# Editing a minibinder against a DUF4279 protein

The target is a DUF4279 domain-containing protein from Bacteroidota, possibly just one domain of it. The binding site consists mostly of β-strands, two of which pair with strands 3 and 4 of a 68-residue minibinder.

Target sequence: MKAKIKSNVVDLRLLIVDFDDISHDEISEMTGQVPTYIRVKGQPRNPKRPDSPVWPNNLWSIDSGLGMHASFEDQMCTLLNIIEDNRAAFENLCSKYYSEFACAIKVYKGNGESTPWVHLDNRYNKIAWELKIEFDVDLYAF

Starting binder: DTLELRLDENGVQVFLDKDDGSVYIEFDVDEEMPDNTGYRLTFWRDEENNGKLAIVFEEIDISELEEQ

All structures and binding outcomes here are computed predictions, with no laboratory measurement behind them. Each trial edits the binder and is compared with the reference, meaning the best design so far.

## Trial 1: E26->L and L41->V

On strand 3, E26 only grazes target W117. On strand 4, L41 pairs backbone to backbone with target V137. Here's the takeaway for these edits: predicted binding improves, and both enter the reference.

L26 now rests against target W117, while V41 keeps the pairing and adds packing against target V137. Both nonpolar contacts could help, so neither edit gets sole credit.

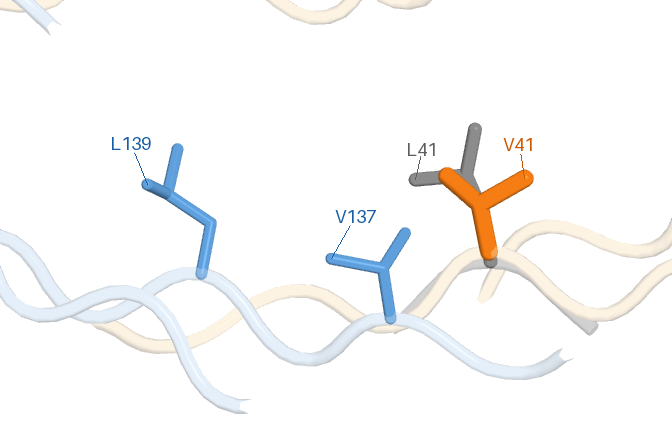
L41->V beside target V137 and L139, with the old side chain gray, the new one orange and target residues blue. Only one of the repeated predictions is pictured each time, with dashes for its possible hydrogen bonds; the discussion ignores those that don't recur across predictions.

## Trial 2: F43->S and G51->Q

F43, on strand 4, lies against target L120 and F135, while G51, on strand 5, skims target W129. From what the model says, this pair likely diminishes binding greatly. The reference stays.

S43 hydrogen-bonds to the backbone of target F135 but loses the ring's packing. Q51 only brushes target L120, Y124, N125 and F135. Putting a small polar residue in a hydrophobic patch is a plausible cause, though the glutamine may contribute.

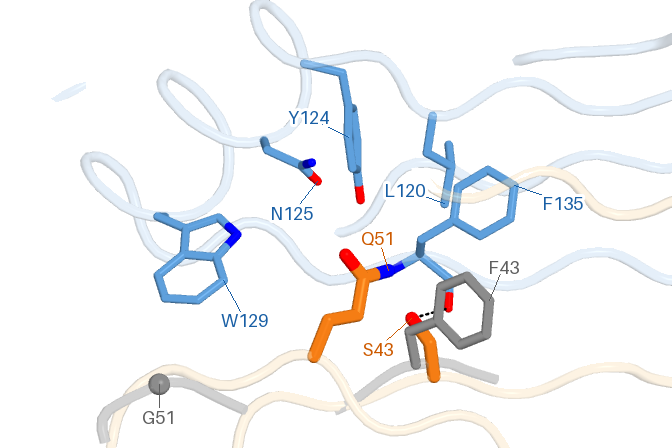
F43->S and G51->Q with target L120, Y124, N125, W129 and F135.

## Trial 3: G21->K and Y24->W

On strand 3, G21's backbone hydrogen-bonds to target N125. Y24 touches target W117 and H119, hydrogen-bonding to the latter. With lysine and tryptophan there, the predicted hold is neither tighter nor looser, and neither edit is kept.

K21 preserves the backbone bond. W24 keeps both packing partners without the hydrogen bond, suggesting that bond is dispensable or its loss is offset.

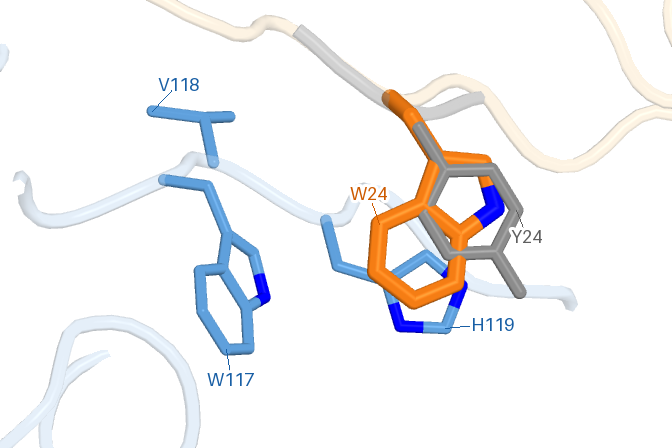
Y24->W with target W117, V118 and H119.

## Trial 4: V41->Y

V41 both pairs with and packs against target V137. If the binder is given V41->Y, it is expected to bind worse, so valine stays.

Y41 retains the pairing but leans on target L139 instead, and binder V23 loses contact with target L120. The larger ring probably disturbs the fit between the sheets.

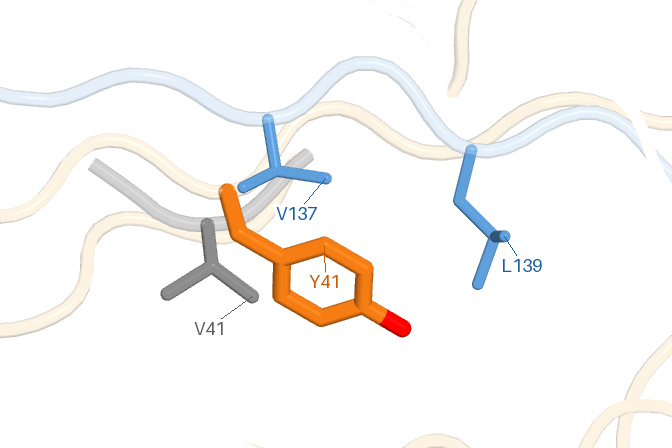
V41->Y with target V137 and L139.

## Trial 5: V41->E

The same valine, nestled against target V137, now becomes glutamate. Here's the takeaway: predicted binding deteriorates sharply, and the edit is dropped.

E41 keeps only the backbone pairing, and binder F43 parts from target L120. A charge is probably costly in these nonpolar surroundings.

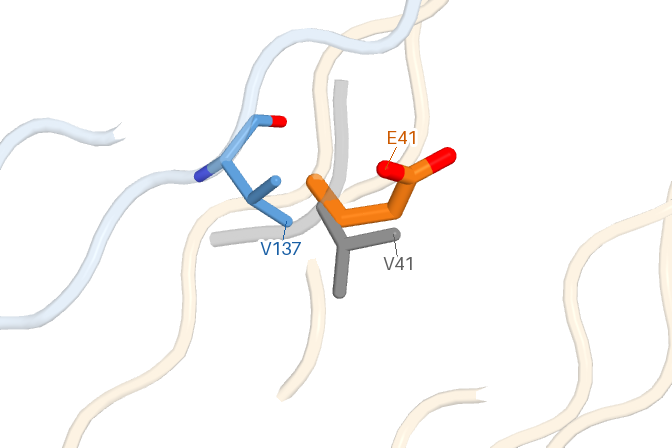
V41->E with target V137.

## Trial 6: G38->W

G38, on strand 4, makes only glancing contact with target L139 and Y140. According to the model, G38->W likely diminishes binding severely. Glycine remains.

The variant cannot be placed reliably on the target, so its contacts are unknown. There may simply be no room for an indole ring.

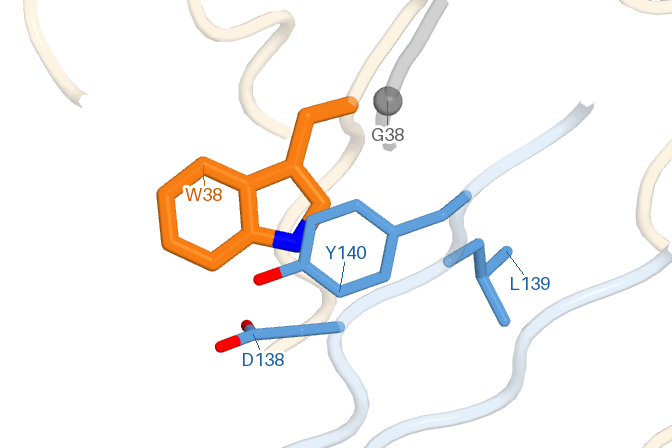
G38->W with target D138, L139 and Y140.

## Trial 7: S22->P and F27->Y

On strand 3, S22 touches target D121, and F27 sits among target I105, T115, W117 and L139. The effect of these edits on the predicted hold: much looser. Both are discarded.

No dependable bound structure emerges. Proline could distort the strand, or tyrosine's hydroxyl could be buried without a partner, but this trial cannot separate the two.

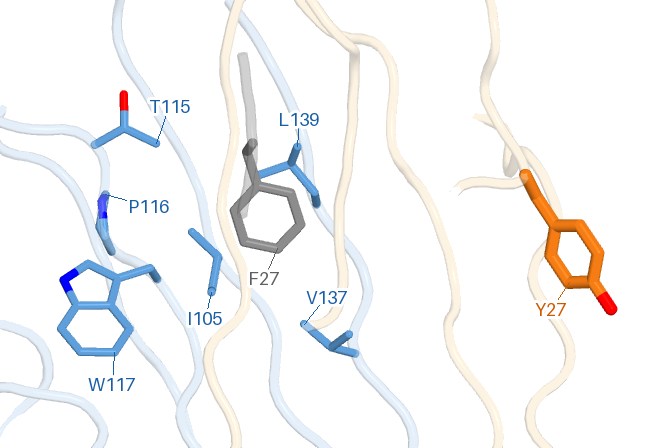
F27->Y, overlaid on the earlier design's pose, with target I105, T115, W117 and L139.

## Trial 8: L65->A

L65, in the binder's helix, contacts target K106, Y140 and F142. Given L65->A, the binder is predicted to bind better, and this becomes the reference.

A65 still touches target Y140, and its backbone hydrogen-bonds to target K106. Binder E64 also reaches target Y140. The smaller side chain may let the helix settle more comfortably.

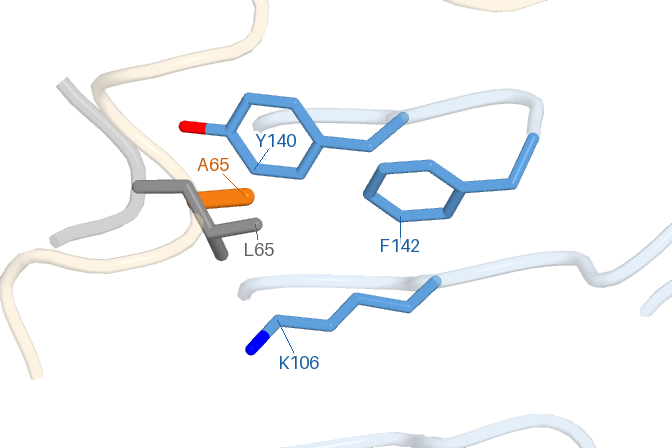
L65->A with target K106, Y140 and F142.

## Trial 9: I62->Q

In the same helix, I62 lies against target Y140 and F142. The takeaway for I62->Q: modelled binding deteriorates, so isoleucine stays.

Q62 contacts only target Y140, and farther away binder R45 loses hydrogen bonds to target I133 and E134. A polar amide probably covers the two aromatic rings less well.

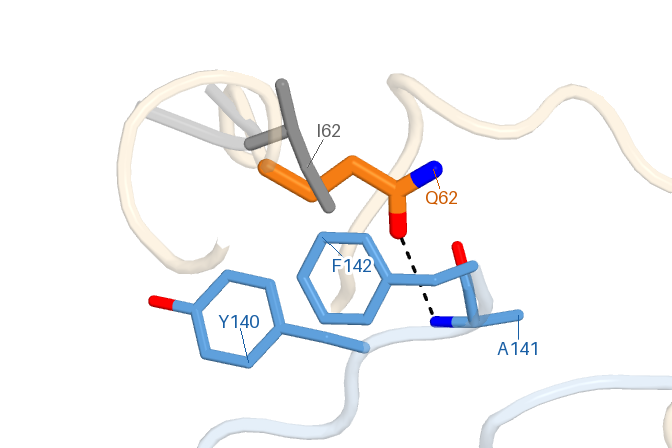
I62->Q with target Y140, A141 and F142.

## Trial 10: Y39->H

Y39, on strand 4, pairs through its backbone with target L139. From what the model says, Y39->H likely enhances binding, and it joins the reference.

H39 makes the same pairing, while binder F27 loses contact with target I105. These contacts do not explain the gain.

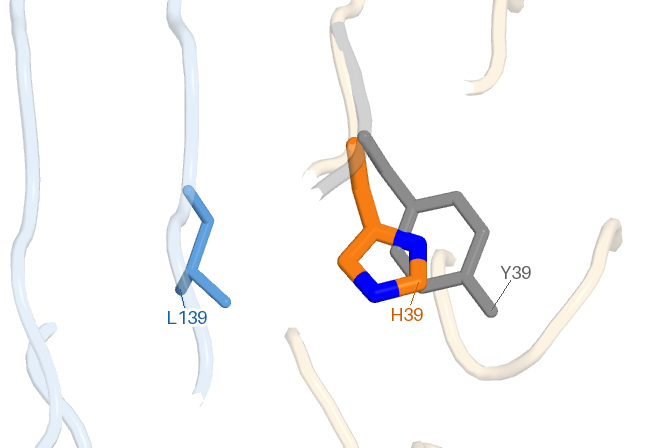
Y39->H with target L139.

## Trial 11: L26->F and H39->L

L26 rests on target W117, and H39 pairs with target L139. Change: phenylalanine and leucine, respectively. Predicted effect on the binder's hold: looser. The reference stands.

Both new residues keep those contacts, but binder V23 separates from target L120, and binder V29 from target K109, while other packing appears. The interface seems to shift, and either edit could be responsible.

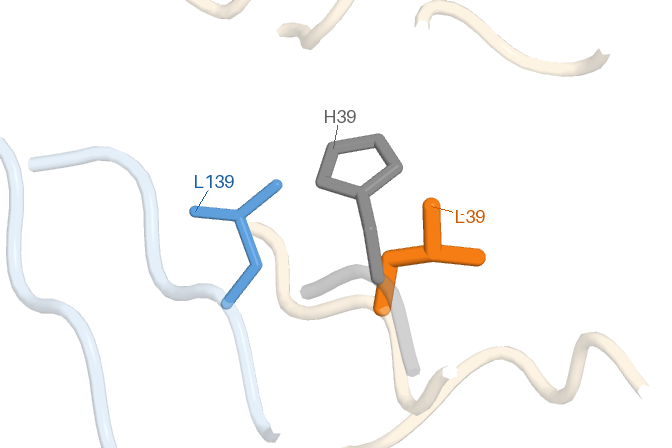
H39->L with target L139.

## Trial 12: I25->Q and H39->G

I25, on strand 3, pairs with and packs against target V118, while H39 pairs with target L139. If the binder is given both edits, it is expected to bind far worse. Neither is kept.

The predicted complex is too uncertain to read contacts from. Glutamine removes a hydrophobic side chain and glycine tends to destabilize strands, so either pairing might suffer.

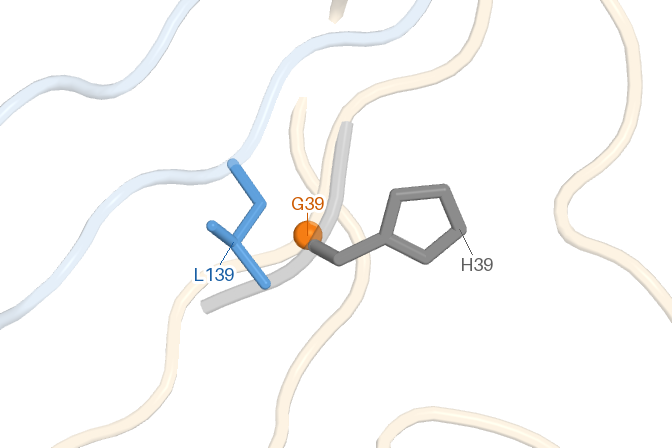
H39->G with target L139.

## Trial 13: F43->I

F43 packs against target L120 and F135 and pairs with the latter's backbone. Here's the takeaway for F43->I: computed binding improves, and the edit is carried forward.

I43 keeps only the pairing, but binder I25 now meets target F135, and binder E47 reaches target W129 and K132. Unlike serine, isoleucine is hydrophobic and favors strands, so it may support the sheet while letting other residues approach.

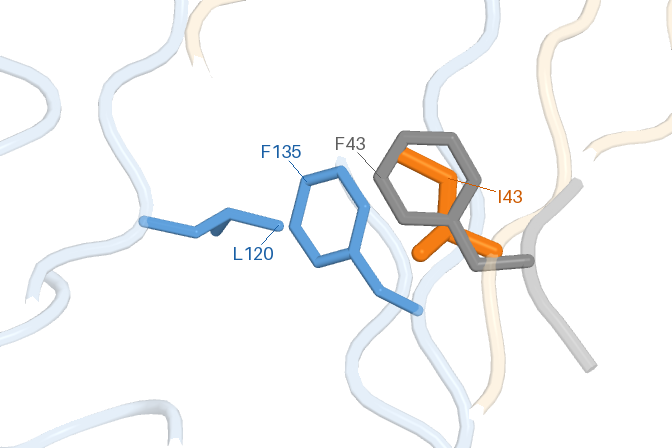
F43->I with target L120 and F135.

## Trial 14: G38->M

G38 hardly contacts target L139 and Y140. By the model's account, G38->M likely diminishes binding by a wide margin, and it is dropped.

M38 packs against target D138 and Y140, but binder D35 loses its salt bridge to target K109, and binder N36 its pairing with target A141. Fitting the side chain apparently pries that end of the strand away.

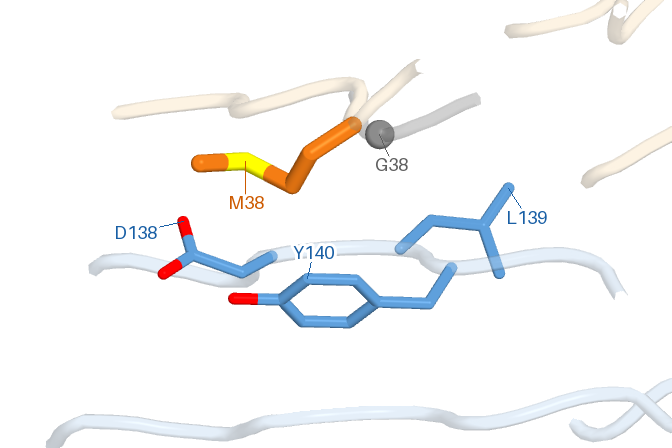
G38->M with target D138, L139 and Y140.

## Trial 15: G38->D

Change: aspartate replaces that glycine near target L139 and Y140. Effect on the predicted hold: looser, so glycine stays.

D38 touches target D138 and Y140, bringing two negative charges together, and binder I60 loses contact with both. Repulsion may contribute, but uncharged replacements also fare badly, making crowding the likelier shared cause.

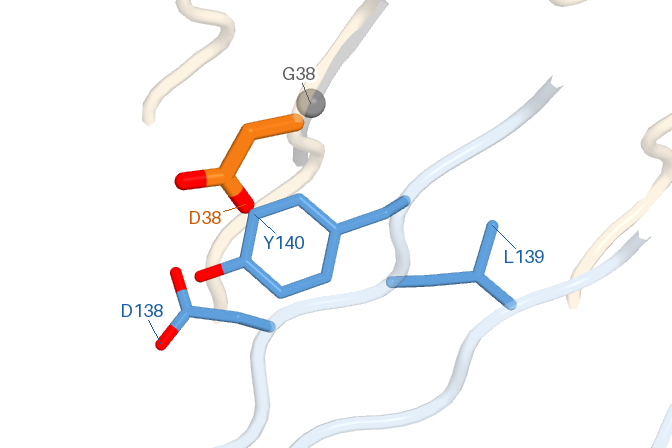
G38->D with target D138, L139 and Y140.

## Trial 16: D30->E

D30, in a binder loop, just reaches target K109. Given D30->E, the binder is expected to bind about the same, and the reference is unchanged.

E30 lies along target K109 and hydrogen-bonds to the backbone of target G110. These loop contacts may only repay the cost of ordering a longer side chain.

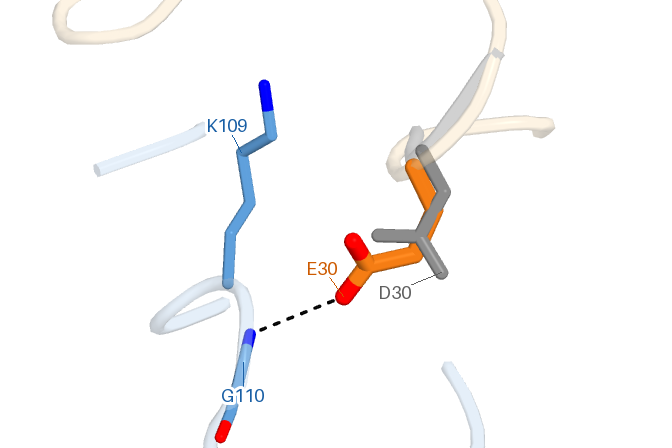
D30->E with target K109 and G110.

## Trial 17: D20->T

Loop residue D20 packs against target N122 and hydrogen-bonds to it through the backbone. The takeaway for D20->T: predicted binding holds steady, and aspartate is retained.

T20 keeps the bond without the packing, while binder S22 trades contact with target D121 for a hydrogen bond to target H119. The backbone probably matters more here than the side chain.

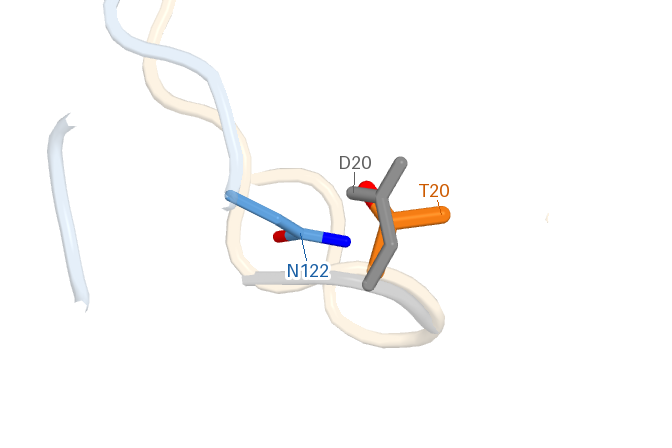
D20->T with target N122.

## What this target wants from a binder

The best design comes from trial 13 and carries E26->L, Y39->H, L41->V, F43->I and L65->A. Its predicted binding is far better than the starting design's, and its interface is modelled with confidence.

Final binder: DTLELRLDENGVQVFLDKDDGSVYILFDVDEEMPDNTGHRVTIWRDEENNGKLAIVFEEIDISEAEEQ

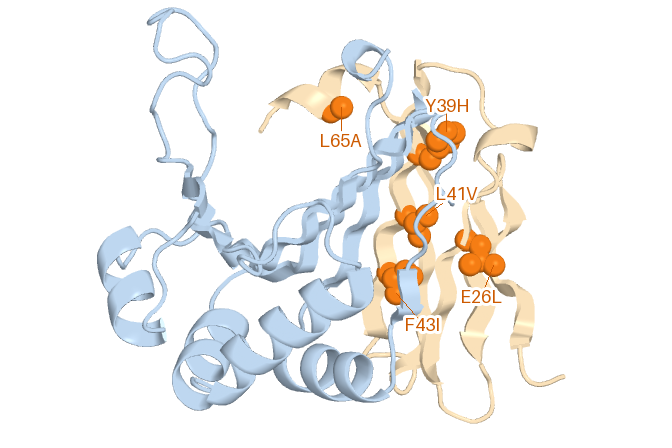
The final complex, with the target pale blue, the binder pale orange and side chains that differ from the start as orange spheres.

The predictions favor two paired strands. Binder V23 and I25 pair with target L120 and V118, while binder N36, T37, H39, V41 and I43 run along target A141 to F135. Binder D35, R40 and E47 add salt bridges to target K109, D136/D138 and K132, respectively.

On those strands, the favored binder has compact, branched hydrophobic residues at 41 and 43, glycine at 38 and, for unclear reasons, histidine at 39. Nonpolar residues at 25 to 27 also look suitable, though that evidence comes from paired edits. In the helix, the predictions prefer isoleucine at 62 and a small alanine at 65, both against target Y140.

They argue against adding a side chain at binder position 38, placing a large ring or negative charge at 41, and introducing polarity at 62 or, less certainly, 43. Extra contacts alone do not ensure better predicted binding, especially when they come at the expense of strand pairing.